Student: How can a small protein cover a site where greasy and aromatic side chains lie among charged ones, without stranding polar groups away from water? The target is a DUF1792 domain-containing protein from Helicobacter sp. MIT 03-1614.

Its sequence is: MKKYLVPHKEYGATEMSQIYATLEKYDFERHYALLKQLFVDKKIVVICGDKVLANVQYSIFEGVKEIFYIYGATKHAYQGVPRLKEQILKFSKDYVLIFALGPAGKALGYEMFKLGYRVLDIGHSIKDYDAYKRNVKMDLQGIAEFFAPDE

The starting minibinder, 66 residues long, is: MEEEIEKALEKIAKEEGDPYVAAQKLLEELRKSGELTPETAVAVLEAQDRLIEKYIKKLKEEDKNN

This is the structural model for those sequences.
């Protein structure tokens, strides 16, 4: 029985950061409230693609103490990792690192975790939360294009 | 099955430090073993949210002590 999943989509690991796009039914309000509590009143650094924030109307980061953005290119992301690491190292470990940069971001996030930072990779949750707040659902083909990092 | 998924997720999250990365890794493991179904995928998501609840409670206790 597939009552929790959006029809016509083969599901994989990436879909767990796109729960609104992926699921027909789930306690989305609880999920996003939990996610927001991980960084509310925290100082955060967001490492994300330069187009992730485009057209975002509702920010999941509302209520953070401080926020800085470090933008990585979504194409050739592995080649840019040393530069991103240098930028991140300028921030003290008081900052929670939030990654939304895909596979290269997950690798870098693990490196920073081993260096003693608190790290959270939220995948596509920035755009997924915005879609949830705007009550926008698309078919699975349109969803893939809407959230794709194609710049 | 749900209990096994939750235990596996907690183990991976402890090593990765991030419940979202842990859930993604567990889903990949289930896919490779042929155990990824709609039911197991939702079970991983529910376990992820329960783990996040535990983590938030722990952080709030630490903030109270600081």
């Amino acid at each position: 029985m597939k009552k929790y999943l959006v029809p016509h989509k083969e599901y994989g690991a990436t879909e767990m950061s796109q729960i609104y796009a992926t699921l027909e039914k789930y306690d989305f309000e609880r999920h996003y409230a939990l996610l927001k509590q991980l960084f509310v009143d925290k100082k955060i650094v967001v490492i994300c693609g330069d187009k992730v924030l485009a057209n975002v109307q509702y920010s999941i980061f509302e209520g953070v103490k401080e926020i800085f953005y470090i933008y990585g290119a979504t194409k050739h992301a592995y080649q840019g990792v040393p530069r991103l690491k240098e930028q991140i190292l300028k921030f003290s470990k008081d900052y929670v690192l939030i990654f939304a940069l895909g596979p290269a971001g997950k690798a870098l996030g693990y490196e920073m975790f081993k260096l003693g930072y608190r790290v959270l990779d939220i995948g596509h949750s920035i755009k997924d939360y915005d879609a949830y707040k705007r009550n926008v659902k698309m078919d699975l083909q349109g969803i893939a294009e809407f959230f794709a990092p194609d710049e | 099955m749900e209990e096994e998924i939750e235990k596996a997720l907690e183990k991976i999250a402890k090593e990765e430090g991030d419940p979202y990365v842990a859930a993604q890794k567990l889903l990949e493991e289930l896919r490779k073993s042929g155990e990824l179904t709609p039911e197991t995928a939702v079970a991983v998501l529910e376990a992820q949210d329960r783990l996040i609840e535990k983590y938030i409670k722990k952080l709030k206790e630490e903030d109270k002590n600081n």

Tutor: We can weigh each variant against the incumbent, the best design so far. Every structure and every effect on binding here is computed, not measured.

Student: What do the binder swaps Asp18Leu and Gln24Glu do to affinity?

Tutor: They raise predicted affinity, and both are kept. The starting design has no reliable placement on the target. Now Leu18, in a binder loop, rests against target Val119 and Leu120, while Glu24, in helix 2, touches target Ala13 and forms a salt bridge with Lys106. Both pairings make chemical sense, but their contributions can't be separated.

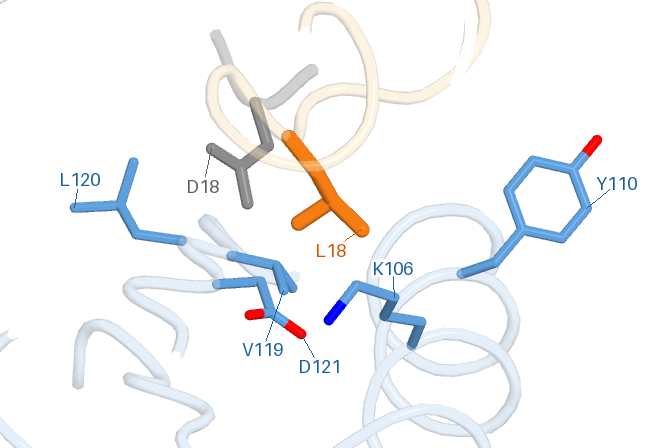
Asp18Leu near target Val119, Leu120 and Asp121, with the old side chain gray, the new one orange and target residues blue. Throughout, dashed lines are the polar contacts of just the one model drawn; only those that persist from model to model count as bonds in the text.

Student: Is the variant with Gly17Val and Asp49Ile a poorer binder than the incumbent?

Tutor: Yes, it is predicted to be poorer. Binder Asp49, in helix 3, hydrogen-bonds to target Tyr26 and His31, which isoleucine's side chain cannot do. Loop Gly17 only grazes target Phe113 and Val119, but valine might restrict the backbone. Either swap could explain why the variant finds no convincing placement.

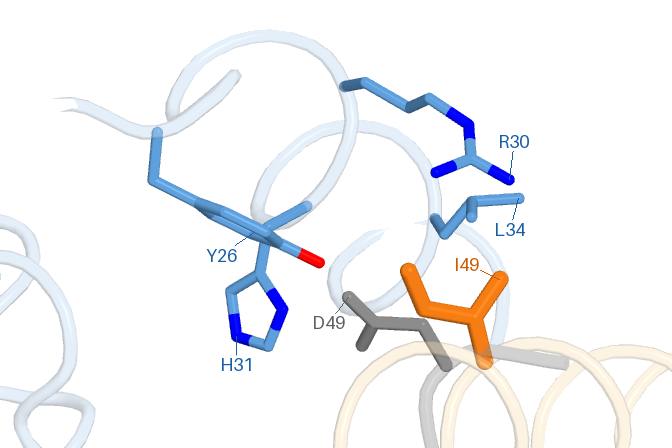
Asp49Ile with target Tyr26, Arg30, His31 and Leu34.

Student: Is Tyr20Trp likely to gain or lose affinity?

Tutor: Likely to lose a great deal. Tyr20, in binder helix 2, lies against target Ser17, Leu35, Asp121 and Ile122 and hydrogen-bonds to His31. With tryptophan, the docking becomes uncertain. The larger ring, which also lacks the hydroxyl, probably fits this space badly.

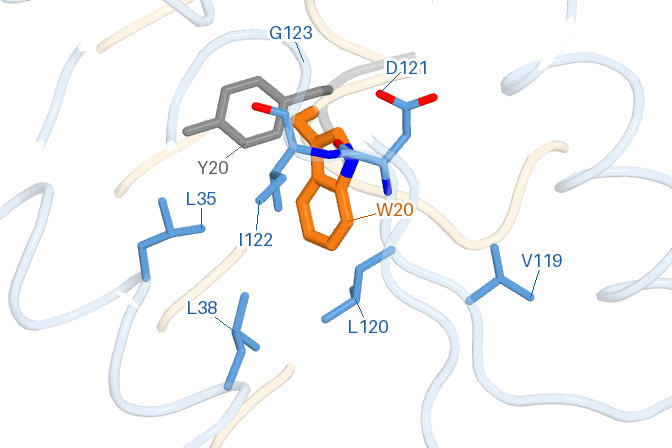
Tyr20Trp laid onto the earlier pose, among target Leu35, Asp121 and Ile122.

Student: True or false: Leu27Val with Leu59Glu weakens binding.

Tutor: True, in the prediction. Binder Leu27, in helix 2, contacts target Met16, and Leu59, in helix 3, brushes target Arg118. The variant has no dependable binding mode. Shorter valine may not reach the methionine, and any attraction between glutamate and arginine fails to rescue the pair.

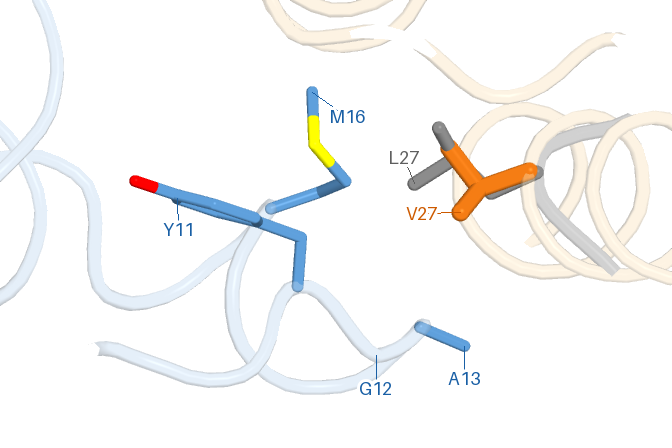
Leu27Val laid onto the earlier pose, near target Ala13 and Met16.

Student: Briefly, what is the expected effect of Glu15Asp with Leu18Asp?

Tutor: They are expected to diminish binding. In the binder's loop, Glu15 only skims target Tyr110 and Phe113, whereas Leu18 covers target Val119 and Leu120. Returning a charge to that nonpolar patch may be why the placement becomes unreliable again, though Glu15Asp could contribute.

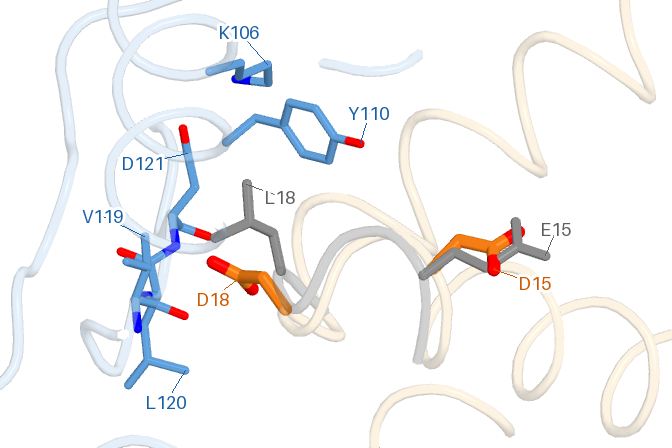
Leu18Asp and Glu15Asp laid onto the earlier pose, near target Tyr110, Val119 and Leu120.

Student: What do Glu16Pro and Val42Gln do to affinity?

Tutor: They raise it in the model, giving a new incumbent. Binder loop position 16 trades target Tyr110 for Phe113, and position 42, in helix 3, trades target Tyr4 for Tyr26. Proline may stiffen the loop while offering the aromatic ring a nonpolar face. The binder also shifts: its Asp63 gains a salt bridge with target Arg118, and its Leu18 leaves target Val119 and Leu120. Neither swap can take sole credit.

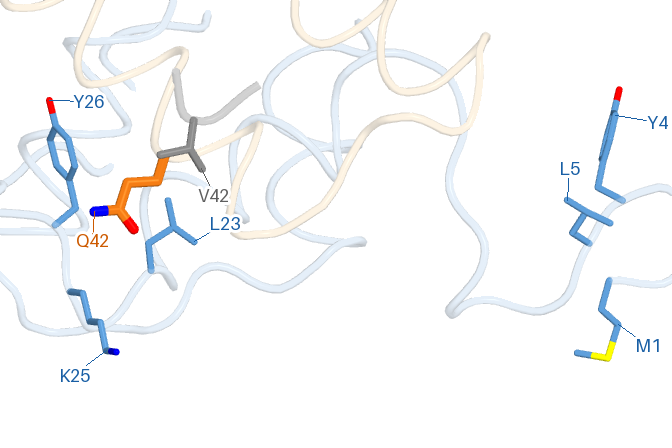
Val42Gln with target Tyr4, Leu23 and Tyr26.

Student: Does the variant with Ile52Gln and Leu59Gln bind more poorly than the incumbent?

Tutor: Yes, far more poorly, by prediction. On binder helix 3, Ile52 nestles against target Leu34 and Leu38, and Leu59 against target Arg118. With both glutamines, no trustworthy docking emerges. A polar amide facing leucines looks costly, but this pair alone can't assign blame.

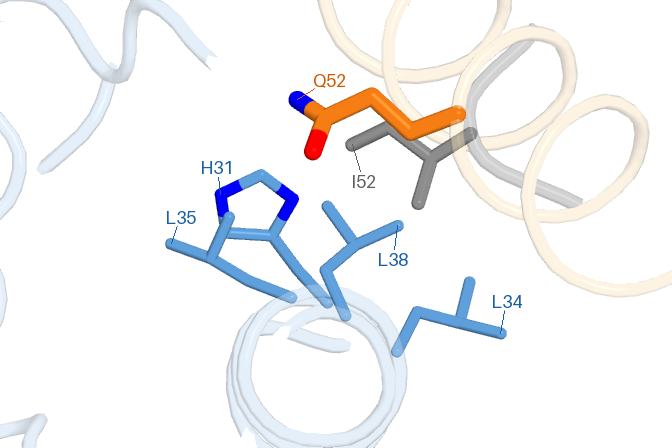
Ile52Gln laid onto the earlier pose, beside target Leu34, Leu35 and Leu38.

Student: Assess whether Pro19Ser with Tyr55Leu is likely to gain or lose affinity.

Tutor: Likely to gain, so both carry forward. Tyr55, in binder helix 3, touches target Leu38; leucine reaches Leu120 as well, perhaps fitting that greasy patch more neatly. Position 19, in helix 2, makes no lasting contact either way, though removing proline could alter the backbone. As the binder resettles, its Leu27 meets target Phe147, and its Pro38 meets target Gln18 and Ile19.

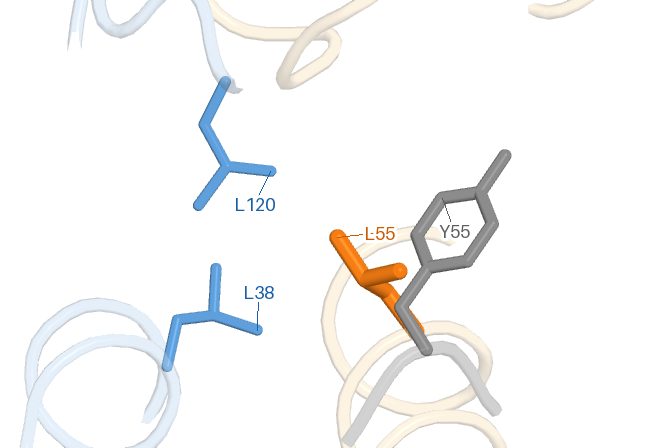
Tyr55Leu with target Leu38 and Leu120.

Student: True or false: Pro16Asn with Leu45Lys makes a weaker binder.

Tutor: True, predicted binding is much weaker. Binder Leu45, in helix 3, sits among target Leu23, Tyr26 and Phe146. Lysine keeps the backbone hydrogen bond to Tyr26 but exchanges Phe146 for target Ile19, probably paying to bring charge into oily surroundings. Binder Asn16 loses proline's contact with target Phe113 and only grazes Lys106 and Tyr110. The pose slips, shedding other packing too.

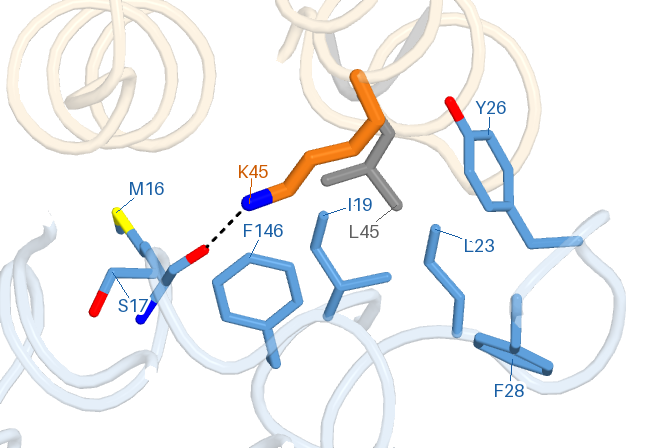
Leu45Lys among target Ile19, Leu23, Tyr26 and Phe146.

Student: In short, what should I expect from Pro16Glu with Leu27Lys?

Tutor: Expect diminished binding. Binder position 16 gives up target Phe113 for a glancing touch on Lys106. Binder Leu27 contacts target Phe146 and Phe147, while lysine retains only Phe147. Both swaps sacrifice packing against aromatic rings, a plausible cause.

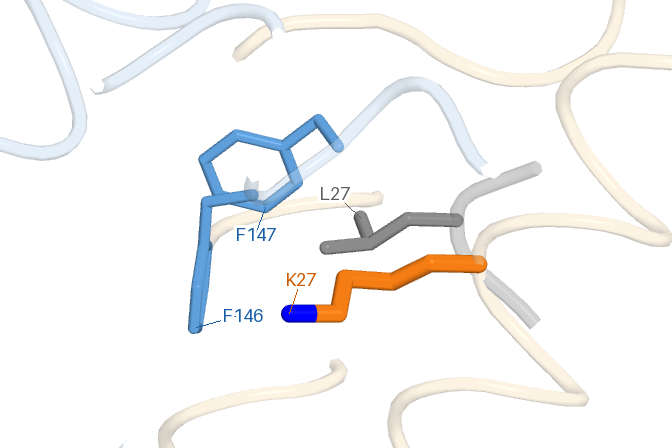
Leu27Lys with target Phe146 and Phe147.

Student: What happens to affinity with Pro16Trp and Glu53Trp?

Tutor: Computed affinity falls sharply. Binder Trp16 lies on target Tyr110 instead of Phe113. In helix 3, Trp53 still touches target Leu34 but forfeits glutamate's salt bridge with Arg30. The binder moves, gaining contacts with target Met16 and Ser17 while losing others with Gln18, Ile19 and Phe147. Added bulk apparently doesn't repay those losses.

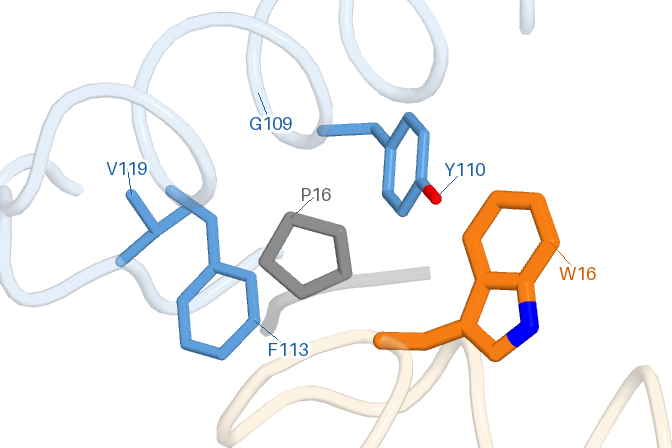
Pro16Trp near target Tyr110 and Phe113.

Student: Is the variant with Glu15Asp and Asp49Leu a poorer binder?

Tutor: Yes, the model makes it poorer. Binder Asp15 picks up target Phe113, where glutamate has no steady partner. Binder Leu49 still touches target His31 and Leu34, but the hydrogen bonds to Tyr26 and His31 vanish and the pose shifts. Together with Asp49Ile, this suggests those bonds matter, though neither swap comes alone.

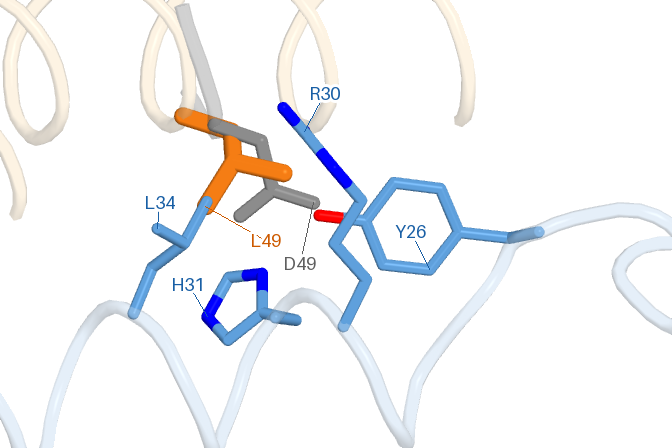
Asp49Leu with target Tyr26, His31 and Leu34.

Student: Would Glu53Tyr with Leu55Tyr gain or lose affinity?

Tutor: It is likely to lose heavily. Binder Tyr53 keeps target Leu34 but lacks the salt bridge to Arg30, and binder Tyr55 keeps target Leu38 but loses Leu120. The pose moves, dropping contacts with target Gln18, Ile19 and Phe147. Both aromatic replacements of Glu53 break the same charge pair, which may contribute to both setbacks.

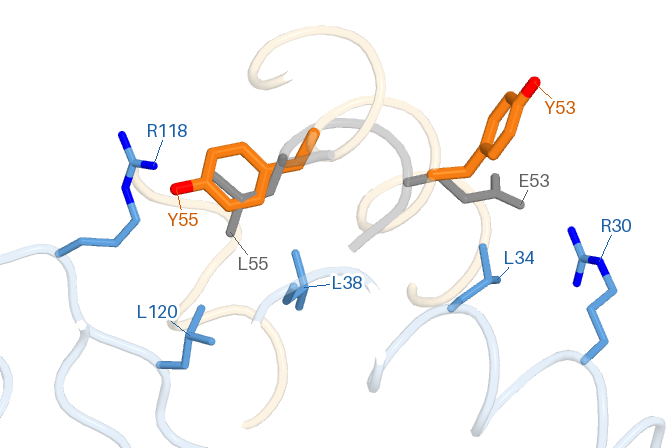
Leu55Tyr and Glu53Tyr with target Arg30, Leu34, Leu38 and Leu120.

Student: True or false: Ile52Gln alone weakens binding.

Tutor: True, and the predicted loss is large. Binder Ile52 fits against target Leu34, Leu35 and Leu38. With glutamine, the binder docks differently, and that residue scarcely reaches target Ser17. Here the swap is isolated, and the likely reason is that the leucine cluster needs a hydrophobic partner.

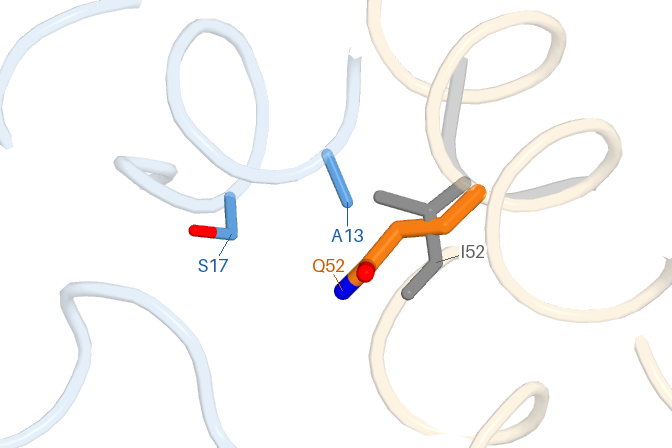
Ile52Gln near target Ala13 and Ser17, with the old binder laid onto the new pose.

Student: What is the expected effect of Leu18Ala with Leu27Arg?

Tutor: They are expected to enhance binding, and both join the incumbent. The local contacts don't explain it. Binder position 18 goes from a backbone hydrogen bond with target Asp121 to a faint touch, and position 27 leaves target Phe146 and Phe147 to skim Met16 and Ile19. The gain may come from repositioning: despite losses elsewhere, binder Glu15, Leu36 and Leu45 now meet target Tyr110, Phe146 and Phe28, respectively.

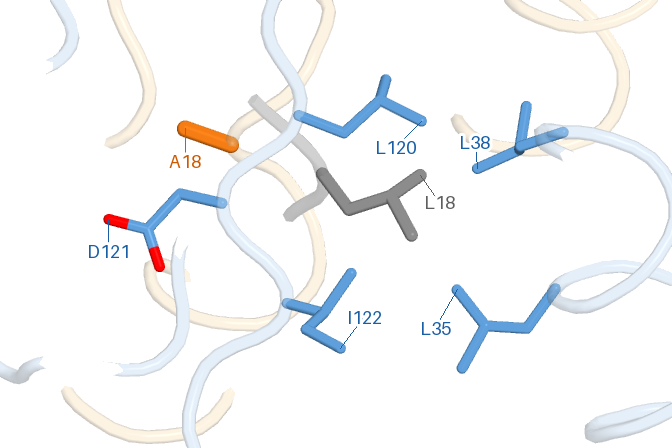
Leu18Ala near target Leu120, Asp121 and Ile122.

Student: What does Leu59Gln alone do to affinity?

Tutor: It raises predicted affinity and is kept. Like leucine, binder Gln59 lies along target Arg118, but it adds a hydrogen bond involving the backbone, which may explain the gain. Binder Val21 also picks up target Gly123. This points to Ile52Gln as the trouble in the earlier double glutamine variant, although the surrounding design differs.

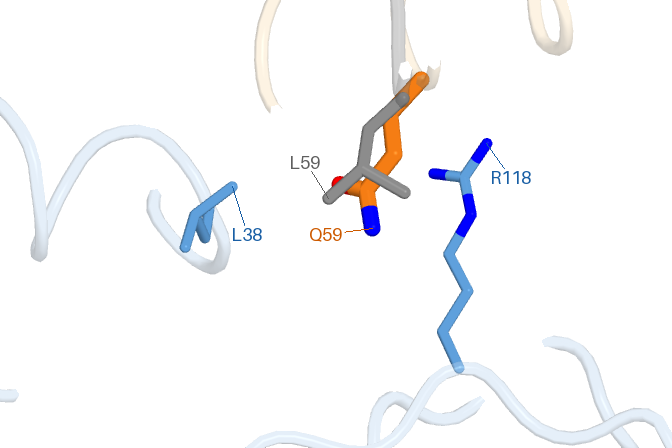
Leu59Gln with target Leu38 and Arg118.

Student: Is the variant with Lys14Glu and Glu46Trp poorer than the incumbent?

Tutor: Yes, its modelled binding is far poorer. Binder loop position 14 loses a light touch on target Tyr110. In helix 3, Glu46 rests on target Tyr26, which tryptophan hardly contacts. The wider movement may matter more: binder Gly17 loses its backbone hydrogen bond with target Asp121, and binder Glu15 and Tyr20 part from target Phe113 and Ser125, respectively. Either swap could be responsible.

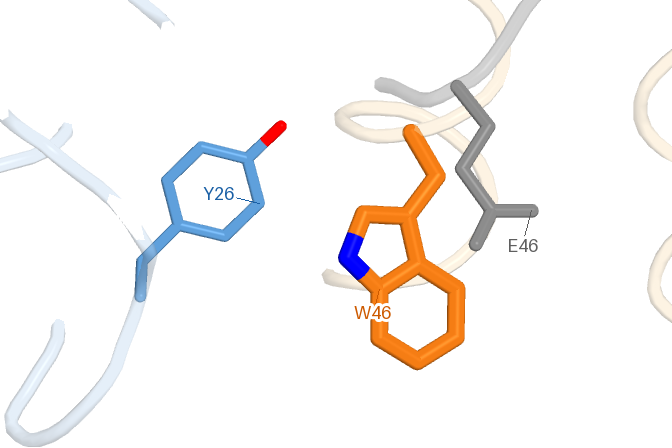
Glu46Trp beside target Tyr26.

Student: Which design comes out best overall?

Tutor: The incumbent after Leu59Gln, predicted to bind far better than the start, with a confidently modelled interface. It carries Glu16Pro, Asp18Ala, Pro19Ser, Gln24Glu, Leu27Arg, Val42Gln, Tyr55Leu and Leu59Gln.

Its sequence is: MEEEIEKALEKIAKEPGASYVAAEKLREELRKSGELTPETAQAVLEAQDRLIEKLIKKQKEEDKNN

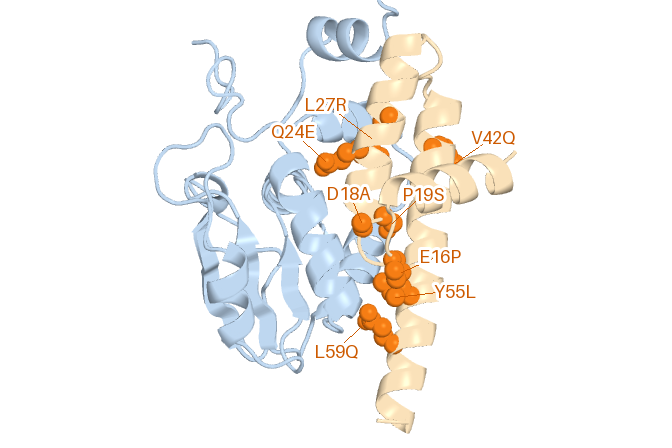
The final complex, with the target pale blue, the binder pale orange and side chains that differ from the start as orange spheres.

Student: So what does this target want from a binder?

Tutor: The predictions favor a hydrophobic face on helix 3, bordered by matched polar groups. Binder Ile52, Leu55 and Ile56 cover the target's cluster of Leu34, Leu35 and Leu38, with the clearest evidence for Ile52, while binder Leu45 meets target Tyr26 and Phe28. Around them, the models favor Asp49 hydrogen-bonding to target Tyr26 and His31, Glu53 pairing with target Arg30, and Gln59 against target Arg118, which also draws the binder's acidic Glu62 and Asp63.

Elsewhere on the binder, they favor compact Pro16 on target Phe113, Gly17 bonding backbone to backbone with target Asp121, and Glu24 hydrogen-bonding to target His124. Binder Tyr20 serves both kinds of chemistry, touching target Leu35 and Ile122 while hydrogen-bonding to Tyr32 and Asp128.

The predictions argue most directly against glutamine at binder position 52 and tryptophan at 20. From paired swaps, and so less certainly, they also discourage a charge at 45, greasy residues at 49, aromatics at 53 and replacing Pro16. Nonpolar side chains seem to help where they fit a nonpolar patch, and to hurt where they displace a well-matched hydrogen bond or salt bridge.